# Fitting a nanobody to the strands of an NfeD-like domain

A surface built largely from β-strands poses a problem of fit: a binder must cover exposed hydrocarbon without leaving nearby polar groups cut off from both water and a partner. The target here, an NfeD-like C-terminal domain-containing protein, presents such a surface, mixing aliphatic side chains with a tyrosine, amides and carboxylates.

Target sequence: MAADVIGKYARVTAAITPGHLGEVVIEVRFGTERFLARAADGESTIPKHAQVLVVNSLGGRTVEVVPVK

Starting nanobody (VHH): QVQLVESGGGVVQPGRSLRLSCAASGFTFNVIMMGWYRQAPGKQRELVARILIIIGLINYADSVKGRFTISRDNSKNTMYLQMNSLKPEDTAVYYCAALVEMGDNVAKLHWGQGTQVTVSS

The two are predicted to dock like this:
Amino acid sequence: MAADVIGKYARVTAAITPGHLGEVVIEVRFGTERFLARAADGESTIPKHAQVLVVNSLGGRTVEVVPVK
Amino acid sequence: QVQLVESGGGVVQPGRSLRLSCAASGFTFNVIMMGWYRQAPGKQRELVARILIIIGLINYADSVKGRFTISRDNSKNTMYLQMNSLKPEDTAVYYCAALVEMGDNVAKLHWGQGTQVTVSS
Repeated sequence: MAADVIGKYARVTAAITPGHLGEVVIEVRFGTERFLARAADGESTIPKHAQVLVVNSLGGRTVEVVPVK
Repeated sequence: QVQLVESGGGVVQPGRSLRLSCAASGFTFNVIMMGWYRQAPGKQRELVARILIIIGLINYADSVKGRFTISRDNSKNTMYLQMNSLKPEDTAVYYCAALVEMGDNVAKLHWGQGTQVTVSS
């Protein structure tokens, strides 16, 4: 189910910018999977290589993320 | 251990209101997000409303915007969902959820047991 990625940490593989989906990789049950990603606040830029936390799934293998340190 | 207990569900006519409550306890780590999800028979569980606590952001599903209001009373450690102008399509089991950081690189989504909301004439 799409909600099973919520709470997973992910690494940004293509930068996330306002109005432009980026990409993250998430470790899932059977390896790693790529997801399209947007910032949860809709305004932040999150650079490639940043670590993020998945806080929602939007369907279509797209997630909302927040940056973590 | 994290515990979430929902209350306030029931059977109401279309156009009426209900207020759901979620009493939360057992947080030993940071709470990232609290929210309400719902699941209708034969459908997947979907987000209704959430408070993303770490950045102070509230989001609603499009289907409930303008009708539902999420709120939180920190002094009572309780979250609420005010549901106005209820429609038959709002019929579902409503779940309180909390996303809690459990340690380094571990966050977990915790669920309550759910409260039934039925909107029918």

Numbering is sequential along each chain and follows no antibody scheme. All structures are computed, and every verdict on binding comes from a prediction, not a measurement.

Initially, the nanobody's CDR1 meets target L53, CDR2 reaches V55, E64 and V66, and CDR3 lies across I6, G7, Y9, Q51 and L53. Each mutant carries an edit to the nanobody and is compared with the template, the best design so far.

## 1. E101K

In CDR3, E101 forms a hydrogen bond with target Y9. Reversing its charge with lysine is predicted to be beneficial, and the mutant becomes the template. K101 only grazes Y9, so the hydrogen bond appears dispensable. A positive charge may suit the surroundings better, but the contacts do not explain the gain.

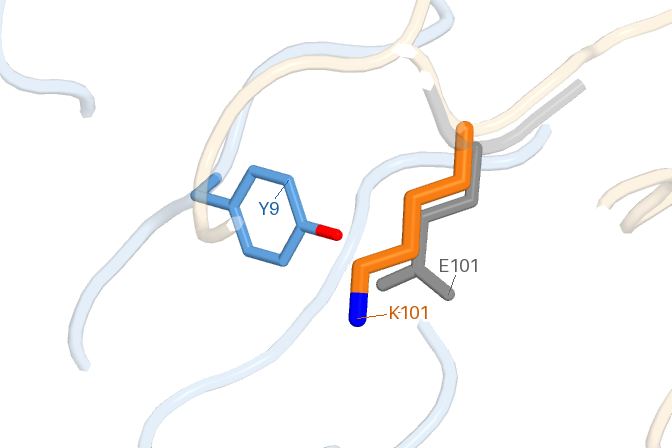
E101K beside target Y9, with the old side chain gray, the new one orange and target residues blue. These views use one predicted model apiece and draw its polar contacts as dashes; only those that persist from model to model count as bonds in the text.

## 2. V100I

V100, also in CDR3, has no lasting contact with the target. Adding a carbon to make isoleucine is predicted to be neutral, and the template keeps valine. I100 finds no partner either, so the extra hydrocarbon probably covers nothing on the target.

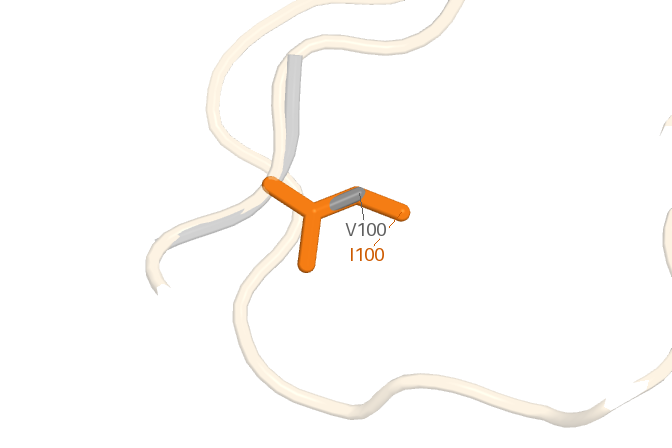
V100I, with no target residue near enough to draw.

## 3. L99D

Aspartate replaces the CDR3 leucine that rests against target I6 and G7. The edit is predicted to be strongly deleterious and is discarded. The mutant has no reliable bound arrangement. A likely reason is that a carboxylate must shed water to enter this nonpolar patch and finds no countercharge to repay the cost.

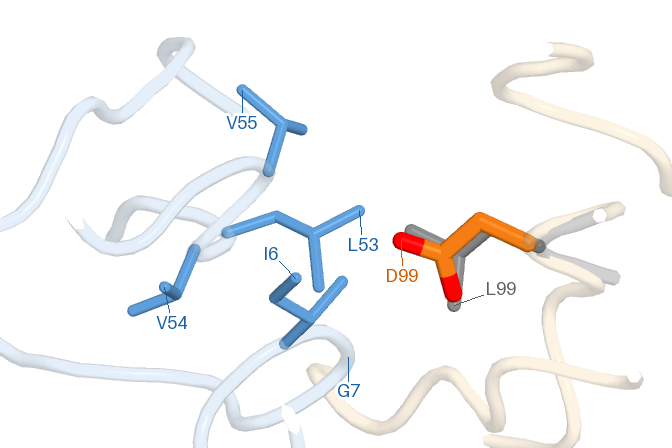
L99D laid onto the earlier design's pose, with target I6, G7, L53, V54 and V55.

## 4. A107Q

The small CDR3 residue A107 lies against target G7. Glutamine, longer and polar, is predicted to be deleterious here, so alanine stays. Q107 still meets G7, but binder I54 leaves target V66 and binder N105 loses its hydrogen bond to target Q51. Glycine permits a very close approach, and a larger partner may lever other parts of the interface apart.

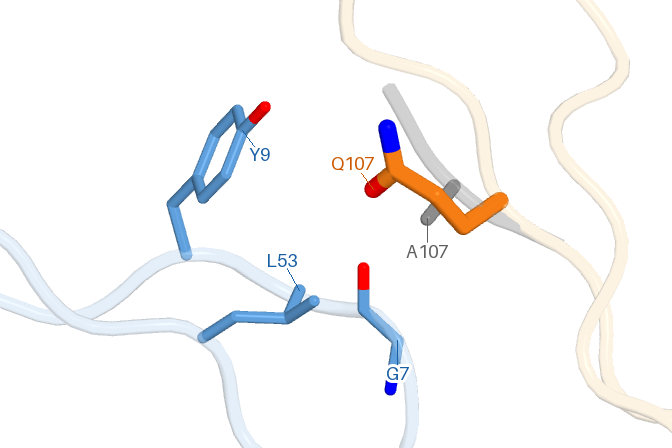
A107Q with target G7, Y9 and L53.

## 5. D104E

This edit lengthens an acidic CDR3 side chain that does not consistently touch the target. It is predicted to be neutral and is not retained. E104 also stays free of the interface, suggesting that the added reach brings the same charge no useful partner.

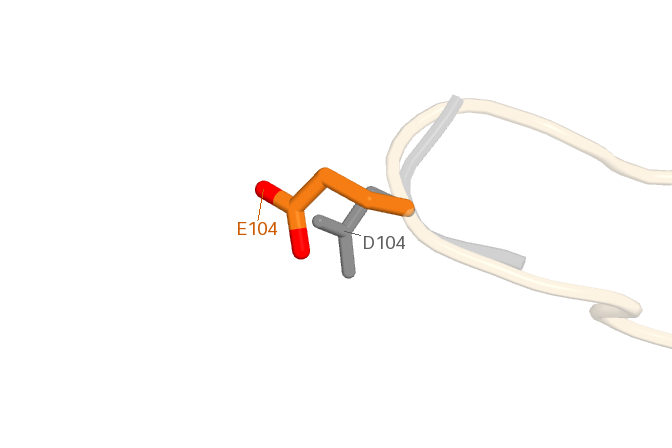
D104E, with no target residue within drawing range.

## 6. L109D

Near the end of CDR3, L109 meets target I6, hydrocarbon against hydrocarbon. Substituting aspartate is predicted to be severely deleterious, and the template stands. The nanobody can no longer be placed on the target with confidence. The edit probably both uncovers I6 and puts a charge where it is poorly solvated.

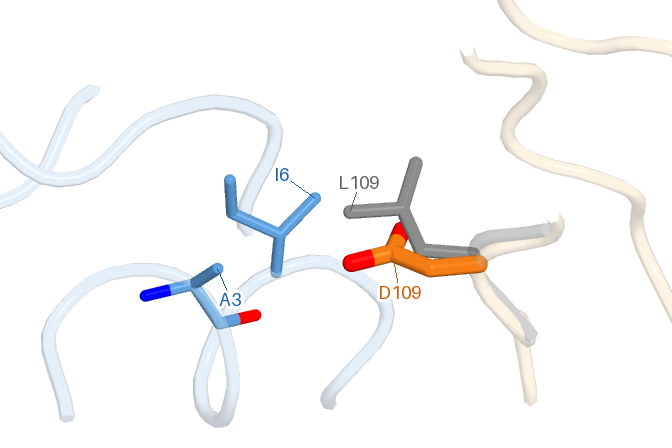
L109D superimposed on the earlier design's pose, with target A3 and I6.

## 7. L109T

The same leucine, the partner of target I6, now becomes the smaller, uncharged threonine. This mutant is predicted to be deleterious, though less so than the aspartate, and is set aside. Its bound position is also uncertain. Avoiding charge seems insufficient: threonine presumably offers too little nonpolar surface and brings a hydroxyl that needs a partner.

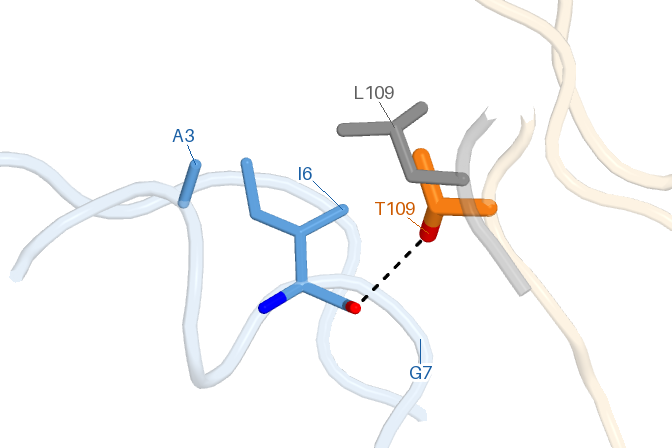
L109T with target A3, I6 and G7.

## 8. N105G

N105 in CDR3 leans on target Y9 and hydrogen-bonds to target Q51. Removing its side chain is predicted to be deleterious, so asparagine remains. G105 makes a backbone hydrogen bond to Y9, but the Q51 bond is gone and binder A107 parts from target G7. The new bond apparently cannot offset the lost packing and the flexibility that glycine gives a loop.

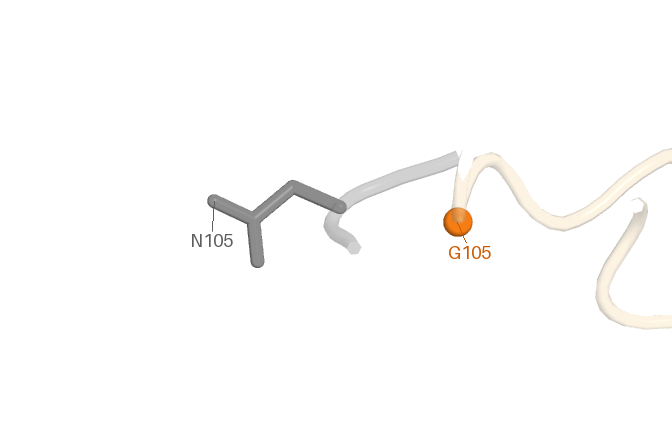
N105G, with the old binder laid onto the new pose and no target residue close enough to show.

## 9. L99S

Serine puts a short, polar side chain in place of the leucine covering target I6 and G7. The result is predicted to be deleterious, and leucine is kept. No dependable binding geometry emerges. Taken with L99D, this suggests that losing the hydrocarbon is costly in itself and that a negative charge adds a further penalty.

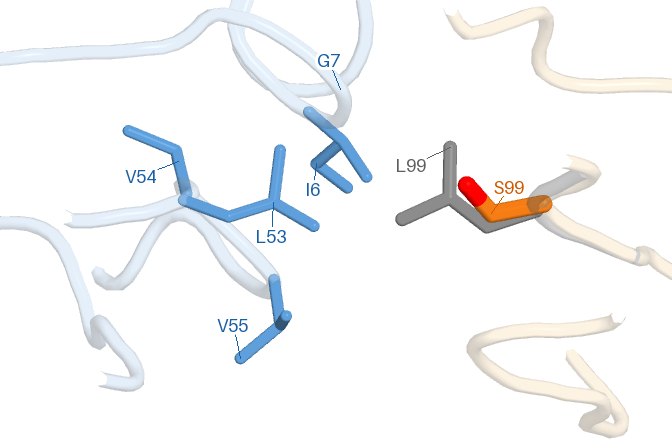
L99S overlaid on the earlier design's pose, with target I6, G7, L53, V54 and V55.

## 10. L109I

Here the leucine against target I6 becomes its isomer, which branches closer to the backbone. The edit is predicted to be beneficial and joins E101K in the template.

I109 keeps the I6 contact. In the binder's framework, Y37 and L47 now close against target N56, with Y37 also forming a hydrogen bond to it. Meanwhile, binder L99 loses target G7, and binder N105 its bond to target Q51. Unlike aspartate or threonine, isoleucine preserves the hydrophobic bulk, and its shape may let the nanobody settle so that the framework takes part.

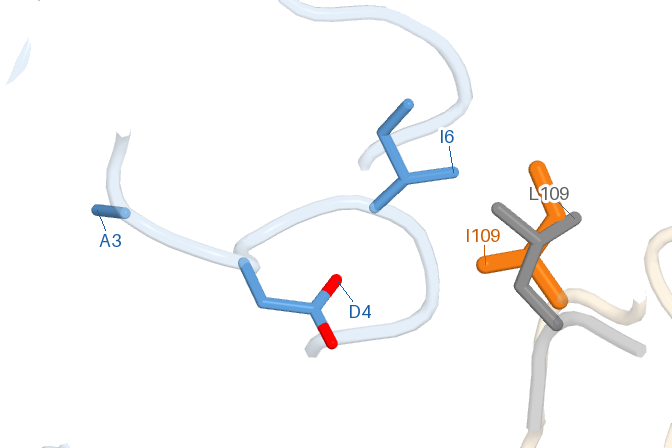
L109I with target A3, D4 and I6.

## 11. I53D

Binder I53 sits in CDR2 between residues that touch the target, yet has no steady contact itself. Aspartate at this position is predicted to be beneficial and is carried forward. D53 stays off the target too, but nearby binder I55 now reaches target V66. The effect is probably indirect: a water-loving side chain here may favor a loop shape that presents its hydrophobic neighbors better.

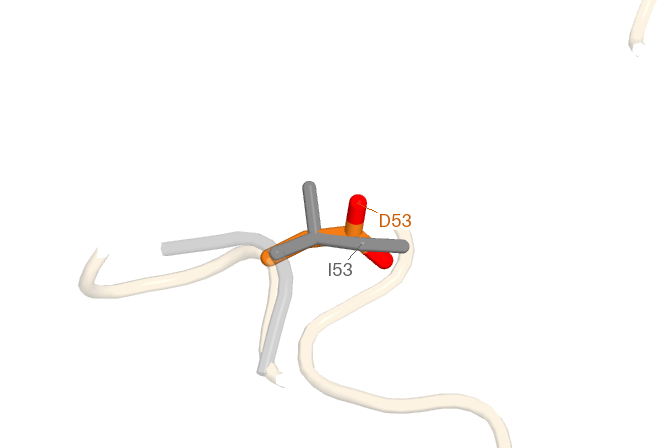
I53D, with no target residue close enough to appear.

## 12. V106D

V106 in CDR3 only brushes target Y9. Exchanging it for aspartate is predicted to be neutral, leaving the template as it is. D106 touches Y9 just as lightly. In contrast to positions 99 and 109, this one probably lets a carboxylate remain in water.

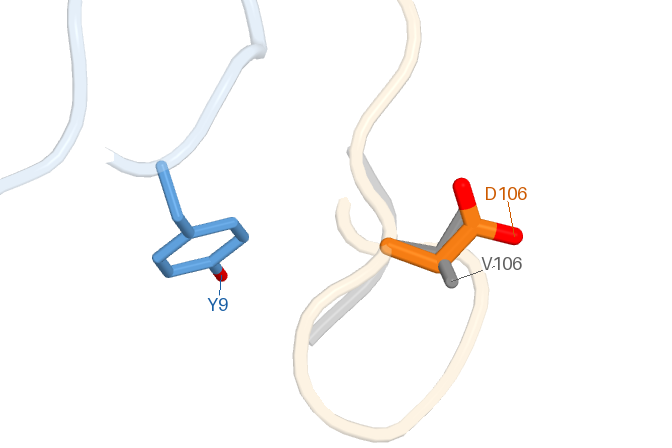
V106D beside target Y9.

## 13. I32L

In CDR1, I32 rests on target L53. Moving its branch point to give leucine is predicted to be neutral, and the edit is not adopted. L32 makes only glancing contact with L53, which suggests that tight packing here contributes little, at least while the side chain stays aliphatic.

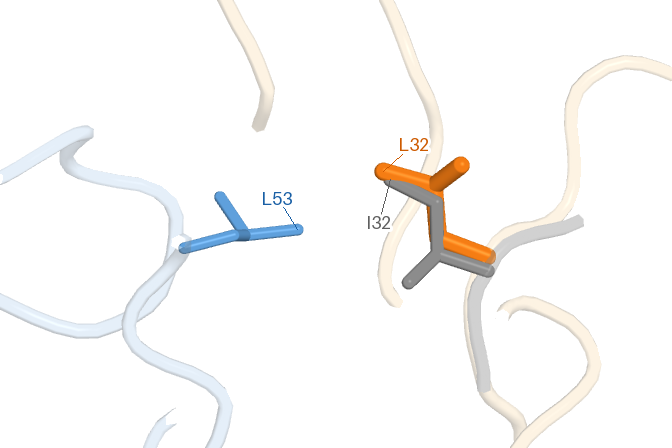
I32L beside target L53.

## 14. M102Y

An aromatic ring replaces the flexible M102, a CDR3 residue with no regular target partner. The mutant is predicted to be neutral, and methionine stays. Y102 does not engage the target, although binder N105 regains its hydrogen bond to target Q51. That bond may be worth little, as is common when water competes for the same groups.

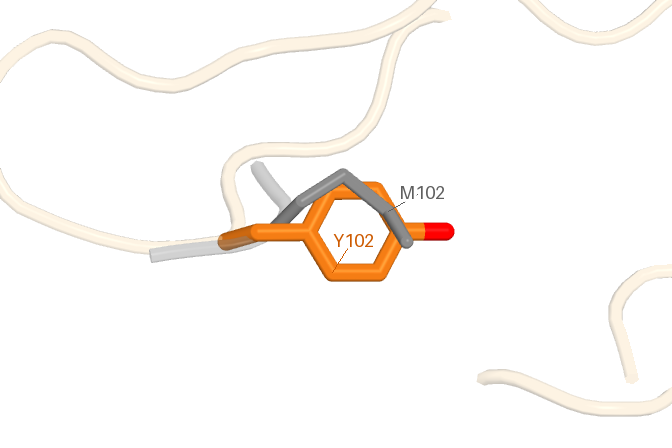
M102Y, with no target residue near enough to include.

## 15. L52Y

L52 in CDR2 sits against target V55, and the edit makes it a larger, flatter tyrosine. This is predicted to be strongly deleterious, so the template keeps leucine.

The nanobody shifts on the target, and Y52 lands on target A40 and V66. Binder Y37 leaves target N56 for I6 and the backbone of V55, binder L99 picks up target V66, and binder I32 loses target L53. The ring seems not to fit the space that leucine occupies, and the new contacts likely reflect a poorer overall match.

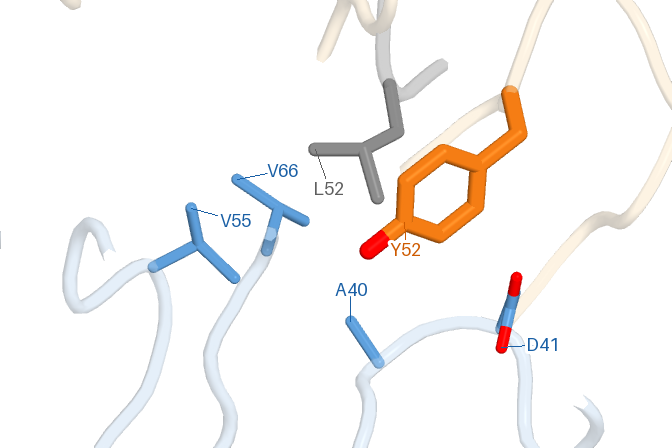
L52Y with target A40, D41, V55 and V66.

## 16. N59F

Phenylalanine replaces N59, a CDR2 residue that just skims target A40. The edit is predicted to be highly deleterious and is dropped. F59 has no stable target contact, and binder I55 separates from target V66. The bulky ring may disturb CDR2, but these small contact changes do not account for so large a loss.

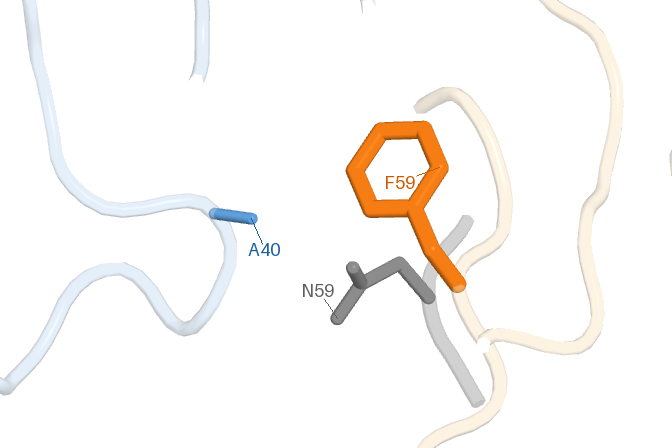
N59F beside target A40.

## 17. K108R

K108 in CDR3 makes no persistent contact with the target. Arginine, which keeps the positive charge, is predicted to be neutral and is not taken up. R108 likewise finds no partner. Binder I55 loses target V66 here without evident cost, so that contact alone is unlikely to explain either I53D or N59F.

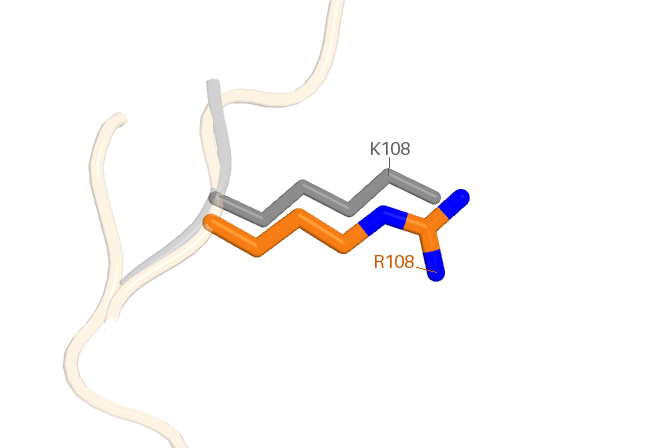
K108R, with no target residue in drawing range.

## 18. F29S

This edit trades a large aromatic side chain in CDR1, one that does not engage the target, for a small polar one. It is predicted to be neutral, and the template is unchanged. S29 is equally uninvolved, so the modelled interface seems not to need the ring, though it could still matter for folding.

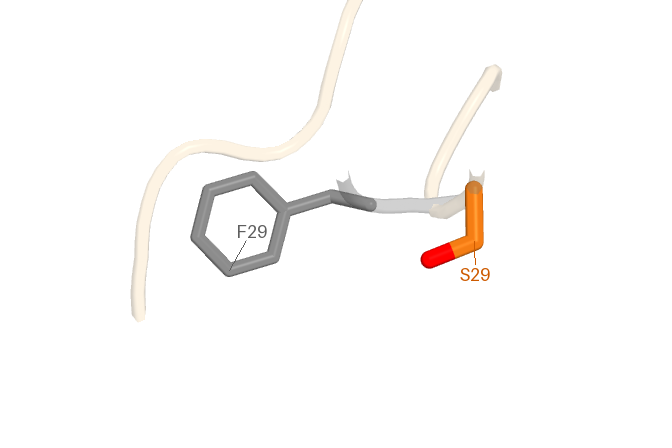
F29S, with no target residue close enough to draw.

## 19. V106E

Glutamate takes the place of V106, at the fringe of target Y9. Like aspartate, it is predicted to be neutral, and valine remains. E106 still scarcely meets Y9. Tolerance of both acids fits a position that faces mostly solvent.

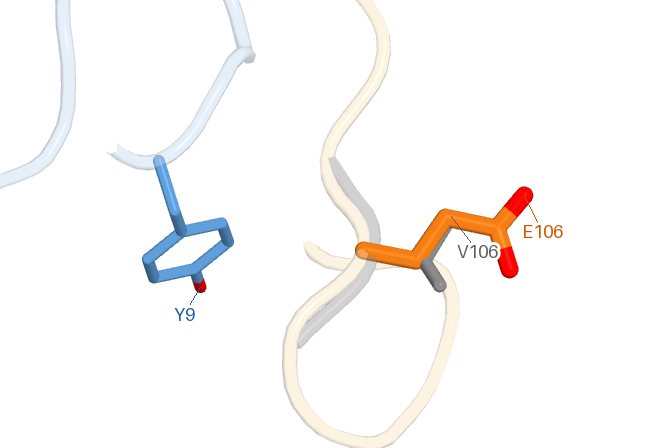
V106E beside target Y9.

## What this target wants from a binder

The best design is I53D+E101K+L109I. Together these edits are predicted to be strongly beneficial relative to the starting nanobody, although confidence in the modelled interface is only moderate.

Final sequence: QVQLVESGGGVVQPGRSLRLSCAASGFTFNVIMMGWYRQAPGKQRELVARILDIIGLINYADSVKGRFTISRDNSKNTMYLQMNSLKPEDTAVYYCAALVKMGDNVAKIHWGQGTQVTVSS

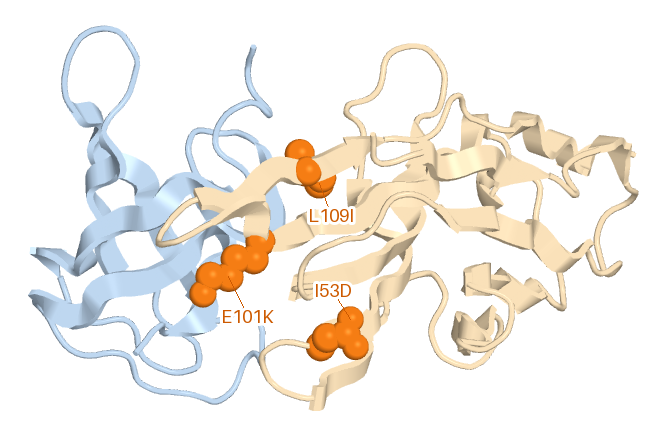
The final complex, with the target pale blue, the binder pale orange and side chains that differ from the start as orange spheres.

The predictions favor branched aliphatic side chains over the target's nonpolar patch. Binder L99 covers target I6 and V55, I109 meets I6, and L52 meets V55, while I54 and I55 lie on V66 and I32 on L53. Shape matters as well as hydrophobicity: isoleucine is preferred to leucine at 109, either serves at 32, and alanine suits position 107, opposite target G7, better than glutamine.

Around this patch, the predictions favor asparagine over glycine at binder position 105, against target Y9, and lysine over glutamate at 101. They also prefer aspartate at 53, outside the contact surface. Binder R50 forms a salt bridge with target E64 and a hydrogen bond to the A40 backbone, L57 rests on target D41, and Y37 and L47 engage target N56, although no edit tests these residues.

The changes to avoid, by these predictions, are small polar and especially acidic residues at 99 and 109, and aromatic bulk at 52 and 59. The edits tried at 29, 100, 102, 104, 106 and 108, all with little or no target contact, leave predicted binding about the same.